Q: What is the target?

A: A transcriptional regulator, or possibly one domain of it. The binder is a nanobody.

Target sequence: MAALNAVAKRIHNVSPDPVQLTLDDGSTAVYRMHSTEFFQQEFQAEGERVDEADAEYRLITSEDNESVLIGRSGADEDGWTMVGEVTEAVRDEG

Starting nanobody: EVQLVESGGGVVQPGGSLRLSCVASRIIIKNLVVAWYRQTPGNQRDWLATILNNGRTSYADSVKGRFTVSRDNAKNTVYLQMNSLRPEDTALYYCRDGFNGYWGQGTLVTVSS

A model of the two together, with the target as the first chain:
């Protein structure tokens, strides 16, 4: 039985409530995912960072299912560019 | 619109090598998650290898040790170096932008005697 990525599962379980994500560079911010989906082991989500206007964020699992990757698209940008890897996800208590 | 264009396919004998290229336009390739896939007729596309923006790479078991993905940021290009090729590596090879879902049109690799 194939296991779901633990970080992805936590994001899925917290959403659409705000989730605090920590990235591989150590930075932390609060996001709200307005959609999340598992297709088998593949995770994807789209949402916004609560302290940032006019940008979209997309989360995907890597093909080997070992990482959750986060990309950003600003208001004047075409498409998402990779921001980092999500290393921790917790419900935002704030 | 972001576009990815594959090249470098061809005919090669078993045991030979090829290097495929994936060139990006309208976006900086180091800011992408780029993956290589291949497809044989009648089958789904199979994942082969991925390179992340930080240079971390990962490989499917079927190609580990034979294929290497790399990136040359100055040329806005991701490469797939394929060594020790076998007839079962014959396929149409694609690169893909993981976040945007763009696919190239593919480049054909044929491994035969």
């Amino acid at each position: 039985m194939a296991a779901l990525n633990a970080v992805a599962k936590r994001i899925h379980n917290v959403s659409p409530d705000p989730v605090q994500l920590t990235l591989d560079d150590g930075s932390t911010a609060v996001y709200r995912m307005h959609s999340t989906e598992f297709f088998q082991q593949e995770f994807q989500a789209e949402g916004e960072r609560v302290d940032e206007a006019d940008a979209e964020y997309r989360l995907i699992t890597s093909e080997d299912n070992e990482s959750v990757l986060i990309g950003r698209s600003g208001a004047d940008e075409d498409g998402w560019t990779m921001v980092g890897e999500v290393t921790e996800a917790v419900r935002d208590e704030g | 619109e972001v576009q990815l264009v594959e090249s470098g396919g061809g005919v090669v004998q078993p045991g030979g090598s090829l290097r495929l290229s994936c060139v990006a336009s309208r976006i900086i390739i180091k800011n992408l998650v780029v993956a290589w896939y291949r497809q044989t007729p009648g089958n789904q596309r199979d994942w082969l290898a991925t390179i992340l923006n930080n240079g971390r790479t990962s490989y499917a078991d079927s190609v580990k040790g034979r294929f290497t993905v790399s990136r040359d940021n100055a040329k806005n290009t991701v490469y797939l170096q394929m060594n020790s090729l076998r007839p079962e590596d014959t396929a149409l090879y694609y690169c893909r932008d993981g976040f945007n879902g763009y696919w190239g049109q593919g480049t054909l690799v044929t491994v035969s005697s």

Q: Where is the site?

A: It covers the target's strand residues Arg58, Ile60, Leu69, Gly71 and Thr81 to Glu85, with loop residues Asp24, Glu63, Asp64, Gly79 and Trp80. Numbering is sequential along each chain, not by an antibody scheme. All structures and binding effects here come from computational prediction, not measurement. Mutations are made in the nanobody, and each mutant is compared with the template, the best design so far.

Q: What happens with Leu52 to Trp and Gly98 to Pro?

A: Leu52, in CDR2, rests against target Leu69, Met82 and Glu85, while Gly98, in CDR3, grazes target Ile60. Predicted binding is sharply reduced. No reliable pose emerges, so the cause is uncertain: tryptophan may be too bulky, or proline may distort the loop.

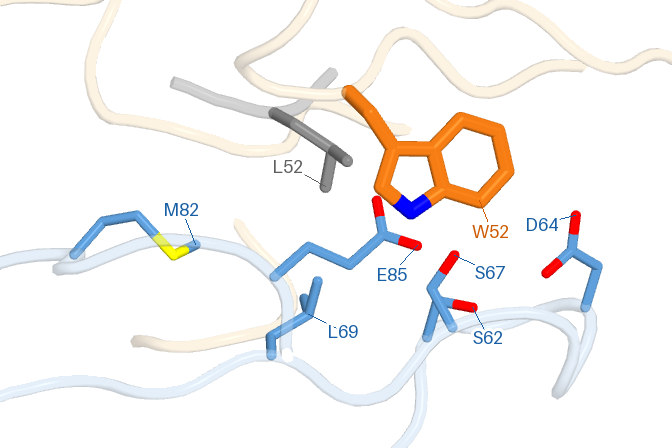
Leu52 to Trp near target Leu69, Met82 and Glu85, with the old side chain gray, the new one orange and the target's residues blue. The close-ups each come from a single predicted structure, whose polar contacts are dashed; the text counts only contacts that most of the models share.

Q: And Leu52 to Gly with Phe99 to Leu?

A: Leu52 has those same three partners. Phe99, in CDR3, lies against target Arg58, Ile60, Leu69, Ile70, Gly71, Trp80 and Met82, and its backbone hydrogen-bonds to Arg58. This mutant comes out far behind in the prediction, with no dependable placement. Glycine plausibly strips away useful packing, though neither mutation is isolated.

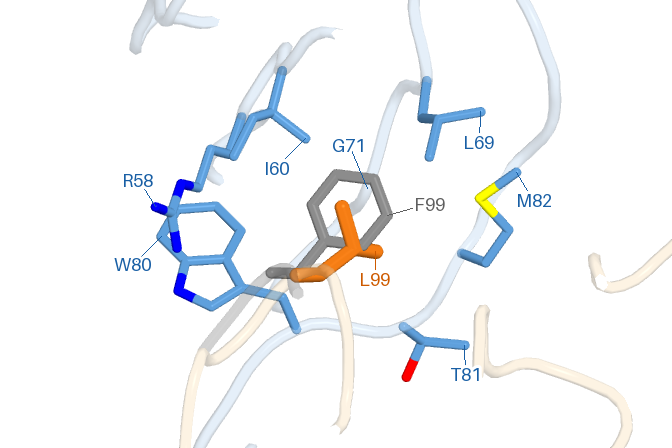
Phe99 to Leu among target Arg58, Ile60, Leu69, Trp80 and Met82.

Q: What about Arg56 to Gly and Asn100 to Ser?

A: Arg56, in CDR2, forms a salt bridge with target Glu85. Asn100, in CDR3, touches target Gly79 and hydrogen-bonds to the Trp80 backbone. The pair is predicted to weaken binding greatly, and the pose is unresolved. Glycine cannot supply the charge, and serine may be too short for the hydrogen bond.

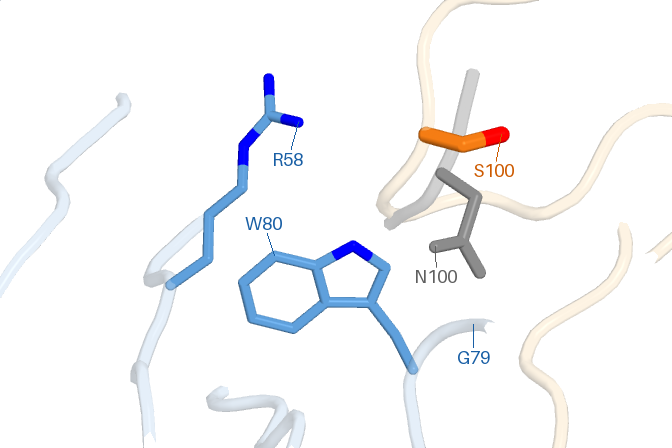
Asn100 to Ser beside target Arg58, Gly79 and Trp80.

Q: How do Leu32 to Phe and Asn54 to Tyr fare?

A: Leu32, in CDR1, only brushes target Trp80, as CDR2's Asn54 does target Asp24 and Glu85. The mutant is expected to reduce affinity markedly and has no trustworthy pose. Such faint original contacts do not explain the loss.

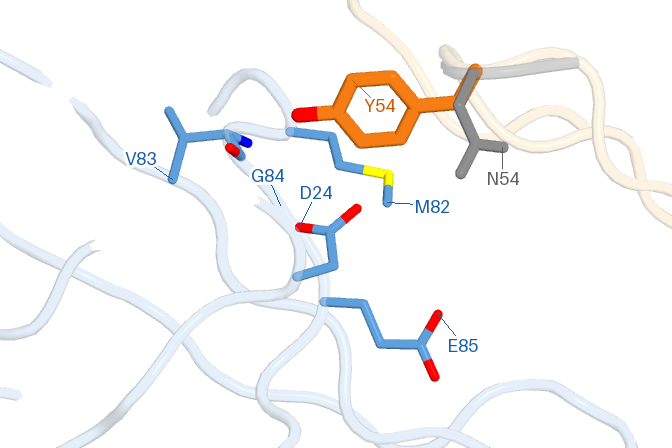
Asn54 to Tyr near target Asp24, Val83 and Glu85.

Q: What does Asn31 to Ser with Phe99 to Tyr do?

A: Asn31, in CDR1, leans on target Thr81 and shares a backbone-to-backbone hydrogen bond with Met82. Phe99 covers the patch around target Ile60. Predicted binding is reduced. Tyr99 keeps that packing and adds hydrogen bonds to target Arg58 and Gly71, but Ser31 merely skims Met82. Nanobody Leu52 and Asn53 also lose interactions with Met82. Loosening along that target strand may outweigh the polar contacts gained here and elsewhere.

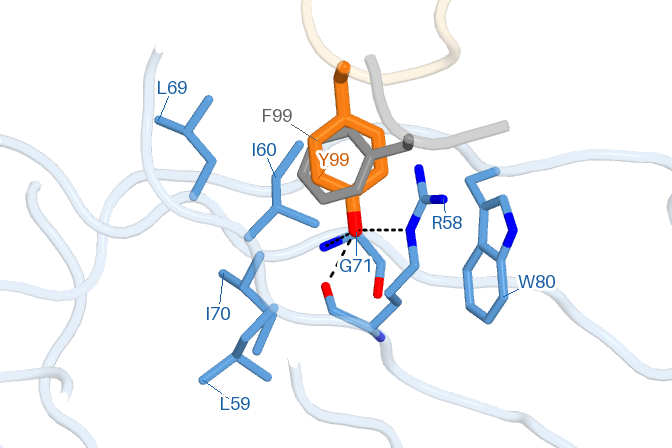
Phe99 to Tyr among target Arg58, Ile60, Leu69, Gly71 and Trp80.

Q: Suppose Phe99 to Tyr comes with Val33 to Lys instead?

A: Val33, in CDR1, sits against target Leu69 and Met82, both of which Phe99 also touches. This is predicted to impair binding severely, leaving no credible pose. Since the other Tyr99 mutant retains one, the likelier culprit is lysine's long, charged side chain facing two nonpolar residues.

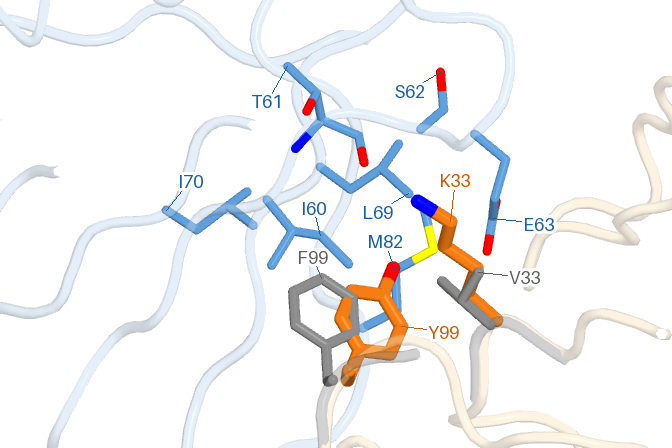
Phe99 to Tyr and Val33 to Lys, laid onto the template's pose, near target Ile60, Leu69 and Met82.

Q: What of Ile27 to Gly and Asn100 to Lys?

A: Ile27, in CDR1, lightly touches target Asp78, Trp80 and Thr81, and Asn100 bonds to the Trp80 backbone. Predicted binding is much reduced, and the nanobody finds no settled position. Lysine may fail to reproduce the amide's hydrogen bond, or glycine may loosen CDR1.

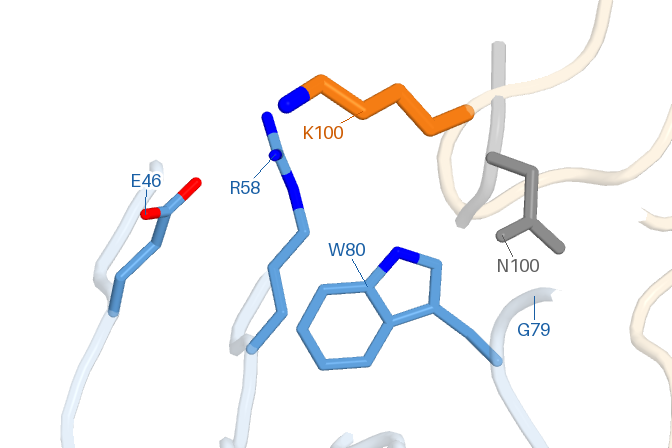
Asn100 to Lys near target Glu46, Arg58, Gly79 and Trp80.

Q: And Leu52 to Ile with Asn54 to Ala?

A: Leu52 contacts target Leu69, Met82 and Glu85, while Asn54 is just within reach of target Asp24 and Glu85. Predicted binding is essentially unchanged, so the template stays. Ile52 keeps Met82 and Glu85 but loses Leu69, and Ala54 makes no steady contact. A similar-sized hydrophobe apparently serves at 52, and Asn54 seems to contribute little here.

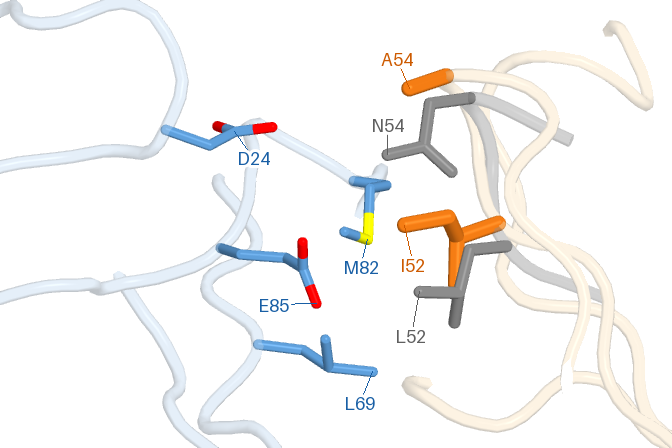
Leu52 to Ile and Asn54 to Ala beside target Asp24, Leu69, Met82 and Glu85.

Q: What happens with Thr50 to Ile and Asn54 to Leu?

A: Thr50, in CDR2, hydrogen-bonds to target Glu63, and Asn54 grazes target Asp24 and Glu85. The mutant comes out behind in the prediction. Ile50 now simply abuts Glu63, and Leu54 abuts Asp24. Nanobody Arg56 gains salt bridges to target Asp64 and Glu66, while Asn53 loses its bond to the target's Met82 backbone. Pressing nonpolar groups against carboxylates probably costs hydration without repaying it in hydrogen bonds.

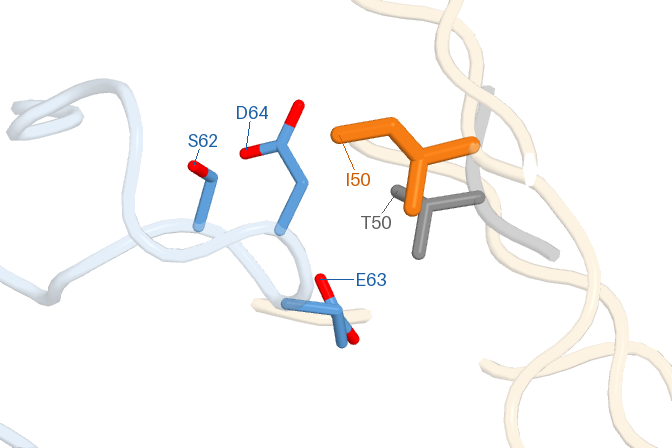
Thr50 to Ile next to target Ser62, Glu63 and Asp64.

Q: How about Leu52 to Thr and Asn100 to Tyr?

A: Leu52 lies over target Leu69, Met82 and Glu85, and Asn100 meets target Gly79 and Trp80. Together these mutations are expected to reduce affinity greatly, with no reliable arrangement of the chains. Threonine offers less nonpolar surface, and tyrosine replaces a compact amide with a large ring. Either could be responsible.

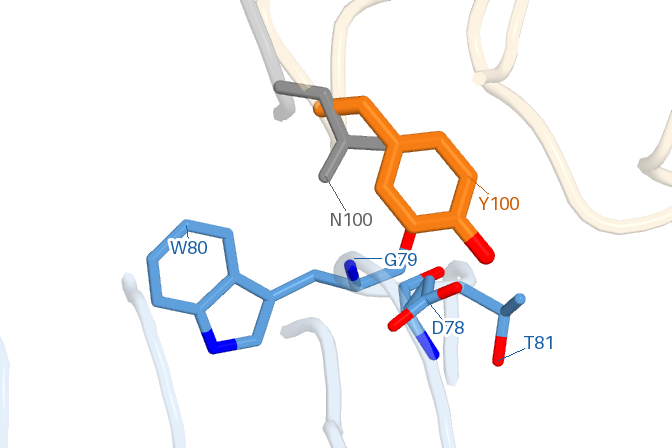
Asn100 to Tyr, laid onto the template's pose, near target Asp78, Gly79, Trp80 and Thr81.

Q: And Asn53 to Met with Asn100 to Phe?

A: Asn53, in CDR2, touches target Met82 and hydrogen-bonds to its backbone, much as Asn100 bonds to the target's Trp80 backbone. The prediction puts this mutant far behind, without a convincing pose. Neither new side chain is a good hydrogen-bond partner, so two anchors to the target's main chain may disappear at once.

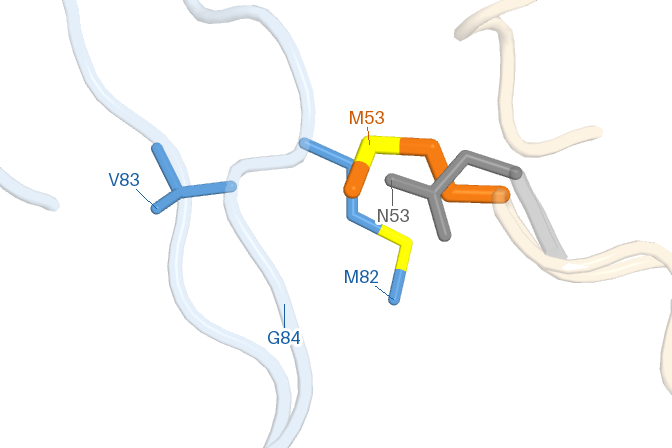
Asn53 to Met, laid onto the template's pose, beside target Met82, Val83 and Gly84.

Q: What does Asn31 to Ser do alongside Val33 to Asp?

A: Asn31 pairs with target Thr81 and Met82, and Val33 contacts target Leu69 and Met82. Predicted binding is heavily reduced, and the pose is uncertain. The earlier Ser31 mutant keeps a pose, so suspicion falls on aspartate. Like lysine, it would put a charge against nonpolar side chains.

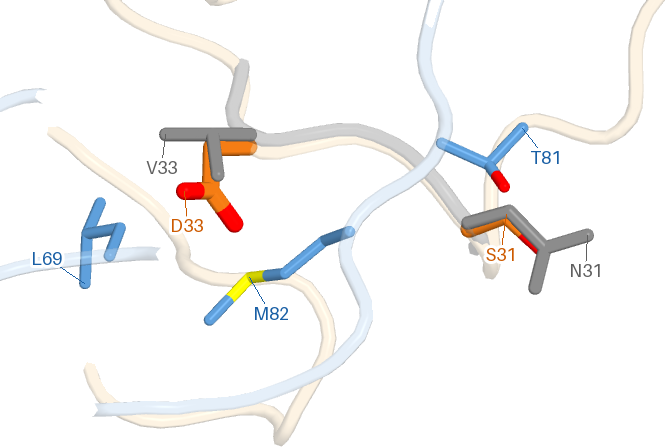
Asn31 to Ser and Val33 to Asp, laid onto the template's pose, near target Leu69, Thr81 and Met82.

Q: What about Val33 to Ala with Phe99 to Leu?

A: Both original residues press on target Leu69 and Met82, with Phe99 extending across Ile60 to Arg58 and Trp80. Predicted binding is greatly improved, and this mutant becomes the template. Ala33 only brushes Leu69 and Met82. Leu99 keeps the backbone bond to Arg58 and nestles against Ile60, Gly71 and Met82, while nanobody Asn54 gains a hydrogen bond to target Asp24. Smaller side chains may let the surfaces settle together, though neither mutation can be credited alone. The result also points to Gly52 as the problem in the earlier Leu99 mutant.

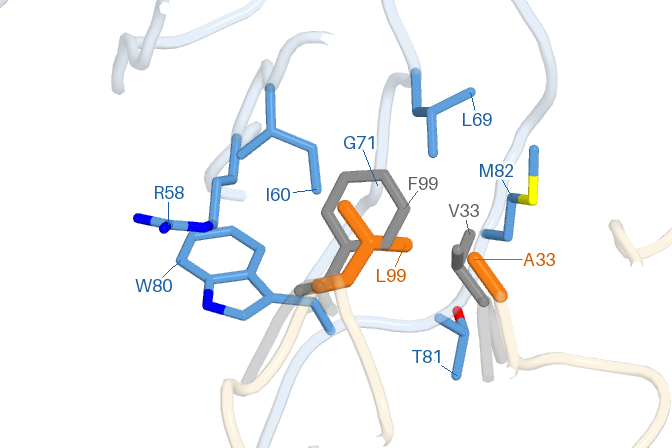
Phe99 to Leu and Val33 to Ala among target Arg58, Ile60, Leu69, Gly71 and Met82.

Q: On that template, what do Leu32 to Val and Leu99 to Ala do?

A: Leu32 skims target Trp80 and Met82, while Leu99 contacts target Ile60, Gly71 and Met82. The pair is predicted to weaken binding substantially, and no firm pose remains. Alanine probably leaves the hydrophobic patch underfilled, although Val32 may contribute.

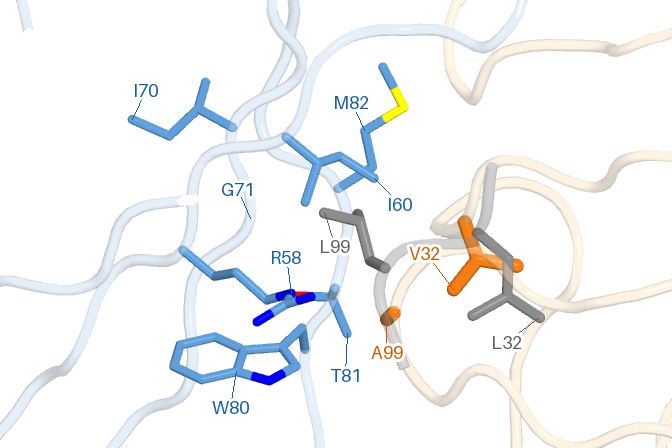
Leu99 to Ala and Leu32 to Val, laid onto the template's pose, near target Ile60, Gly71, Trp80 and Met82.

Q: And Asn54 to Gln with Leu99 to Gly?

A: Asn54 now hydrogen-bonds to target Asp24, and Leu99 occupies the patch by target Ile60. This mutant falls far behind in the prediction and cannot be placed with confidence. As with alanine, lost bulk at 99 is a likely cause, but the longer Gln54 could also miss Asp24.

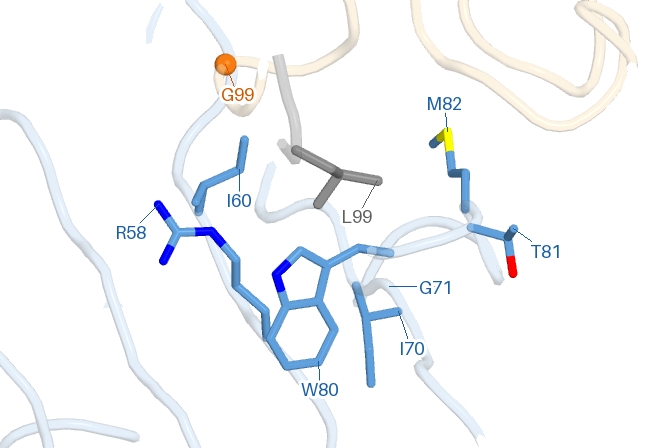
Leu99 to Gly, laid onto the template's pose, near target Arg58, Ile60, Gly71 and Met82.

Q: What happens with Gly98 to Leu and Leu99 to Phe?

A: Gly98 grazes target Ile60, and Leu99 rests on Ile60, Gly71 and Met82. Predicted binding stays about level, and the template is kept. Phe99 recovers its broad contacts, while Leu98 only brushes target Ile60 and Leu69. Nanobody Tyr37 replaces Thr50 in bonding to target Glu63. Either leucine or phenylalanine therefore seems workable at 99, hinting that Ala33 matters to the earlier gain, though Leu98 clouds the comparison.

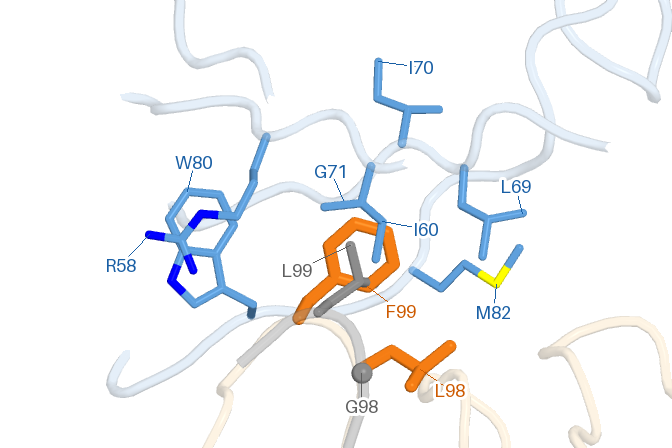
Leu99 to Phe and Gly98 to Leu among target Arg58, Ile60, Leu69, Trp80 and Met82.

Q: How do Ala33 to Ile and Leu52 to Asn fare?

A: Ala33 lightly touches target Leu69 and Met82, and Leu52 lies against both, plus Glu85. The mutant is expected to reduce affinity steeply, with no dependable pose. Isoleucine may crowd position 33, while asparagine puts a polar group where hydrophobic packing seems preferred.

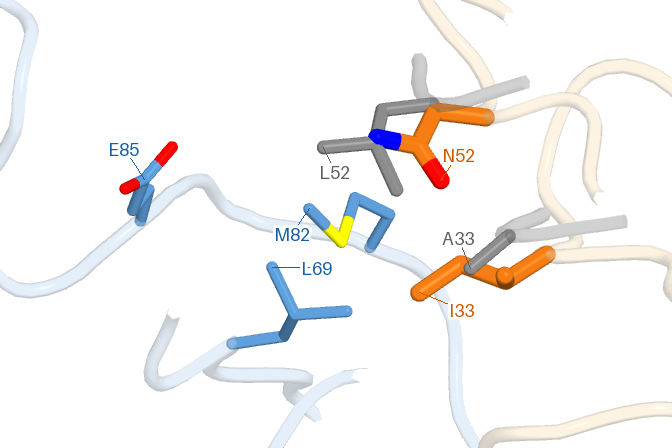
Leu52 to Asn and Ala33 to Ile facing target Leu69, Met82 and Glu85.

Q: What about Leu52 to Ile with Ser58 to Thr?

A: Leu52 covers target Leu69, Met82 and Glu85, and the nanobody's Ser58, in CDR2, just reaches target Asp64. This is predicted to strengthen binding, and the mutant becomes the template. Ile52 holds all three contacts, and Thr58 still only grazes Asp64. Nanobody Ala33 now packs against target Met82, Leu99 adds target Trp80, and Asn53 shifts its hydrogen bond from the target's Met82 backbone to that of Val83. A subtle reseating may be the reason. The earlier Ile52 mutant shows no gain, so the benefit may depend on Thr58 or on the surrounding residues.

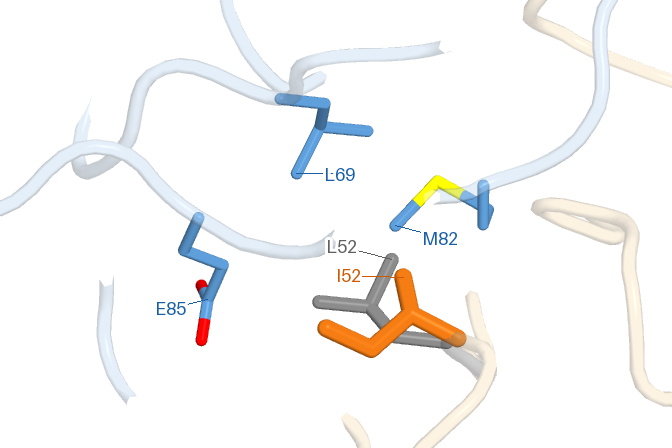
Leu52 to Ile against target Leu69, Met82 and Glu85.

Q: And Thr50 to Ala with Arg56 to Tyr?

A: Thr50 hydrogen-bonds to target Glu63, and Arg56 forms the salt bridge with target Glu85. Predicted binding is drastically reduced, and no clear pose emerges. Losing the hydroxyl and the positive charge likely leaves both glutamates poorly matched.

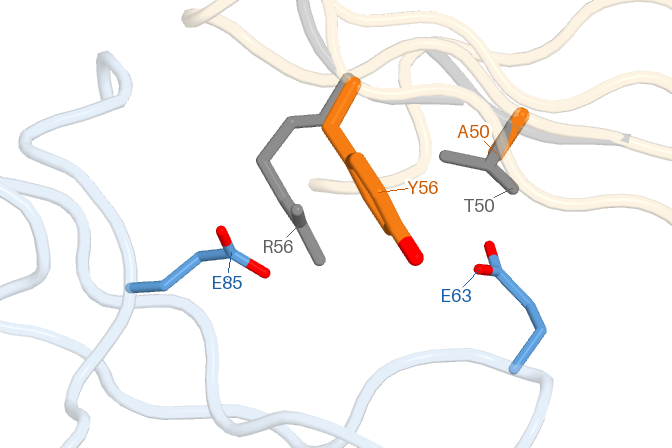
Arg56 to Tyr and Thr50 to Ala, laid onto the template's pose, near target Glu63 and Glu85.

Q: Which design is best overall?

A: The one carrying Val33 to Ala, Leu52 to Ile, Ser58 to Thr and Phe99 to Leu. It comes out far ahead of the start in the prediction, with a confidently modelled interface.

Final nanobody: EVQLVESGGGVVQPGGSLRLSCVASRIIIKNLAVAWYRQTPGNQRDWLATIINNGRTTYADSVKGRFTVSRDNAKNTVYLQMNSLRPEDTALYYCRDGLNGYWGQGTLVTVSS

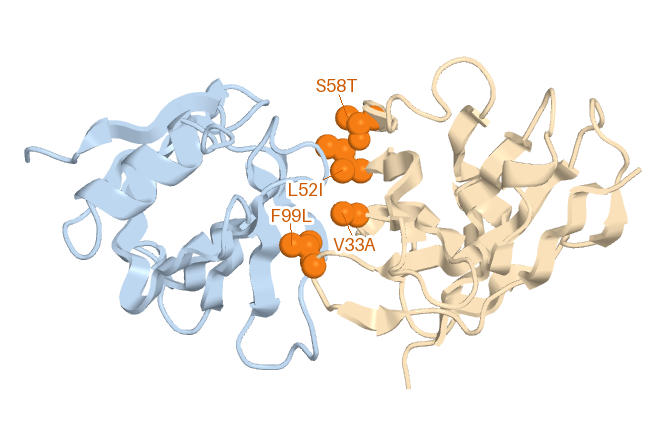
The whole final complex, with the target pale blue, the nanobody pale orange and the side chains that differ from the start as orange spheres.

Q: What does this target want from a binder?

A: The predictions favor closely fitted nonpolar side chains over the target's Ile60, Leu69 and Met82. In the nanobody, that means small alanine at 33, isoleucine or leucine at 52, and leucine or phenylalanine at 99.

Around that core, they favor polar partners. Nanobody Asn31, Asn53 and Asn100 hydrogen-bond to the target's backbone between Trp80 and Val83. Thr50, Asn54 and Arg56 meet target Glu63, Asp24 and Glu85 respectively, and framework Trp47 rests against target Glu63 and Asp64.

Because the mutations come in pairs, individual preferences remain inferences. The predictions argue against charge or extra bulk at 33, very large, tiny or polar residues at 52, alanine or glycine at 99, and giving up the polar side chains at 50, 56 and 100.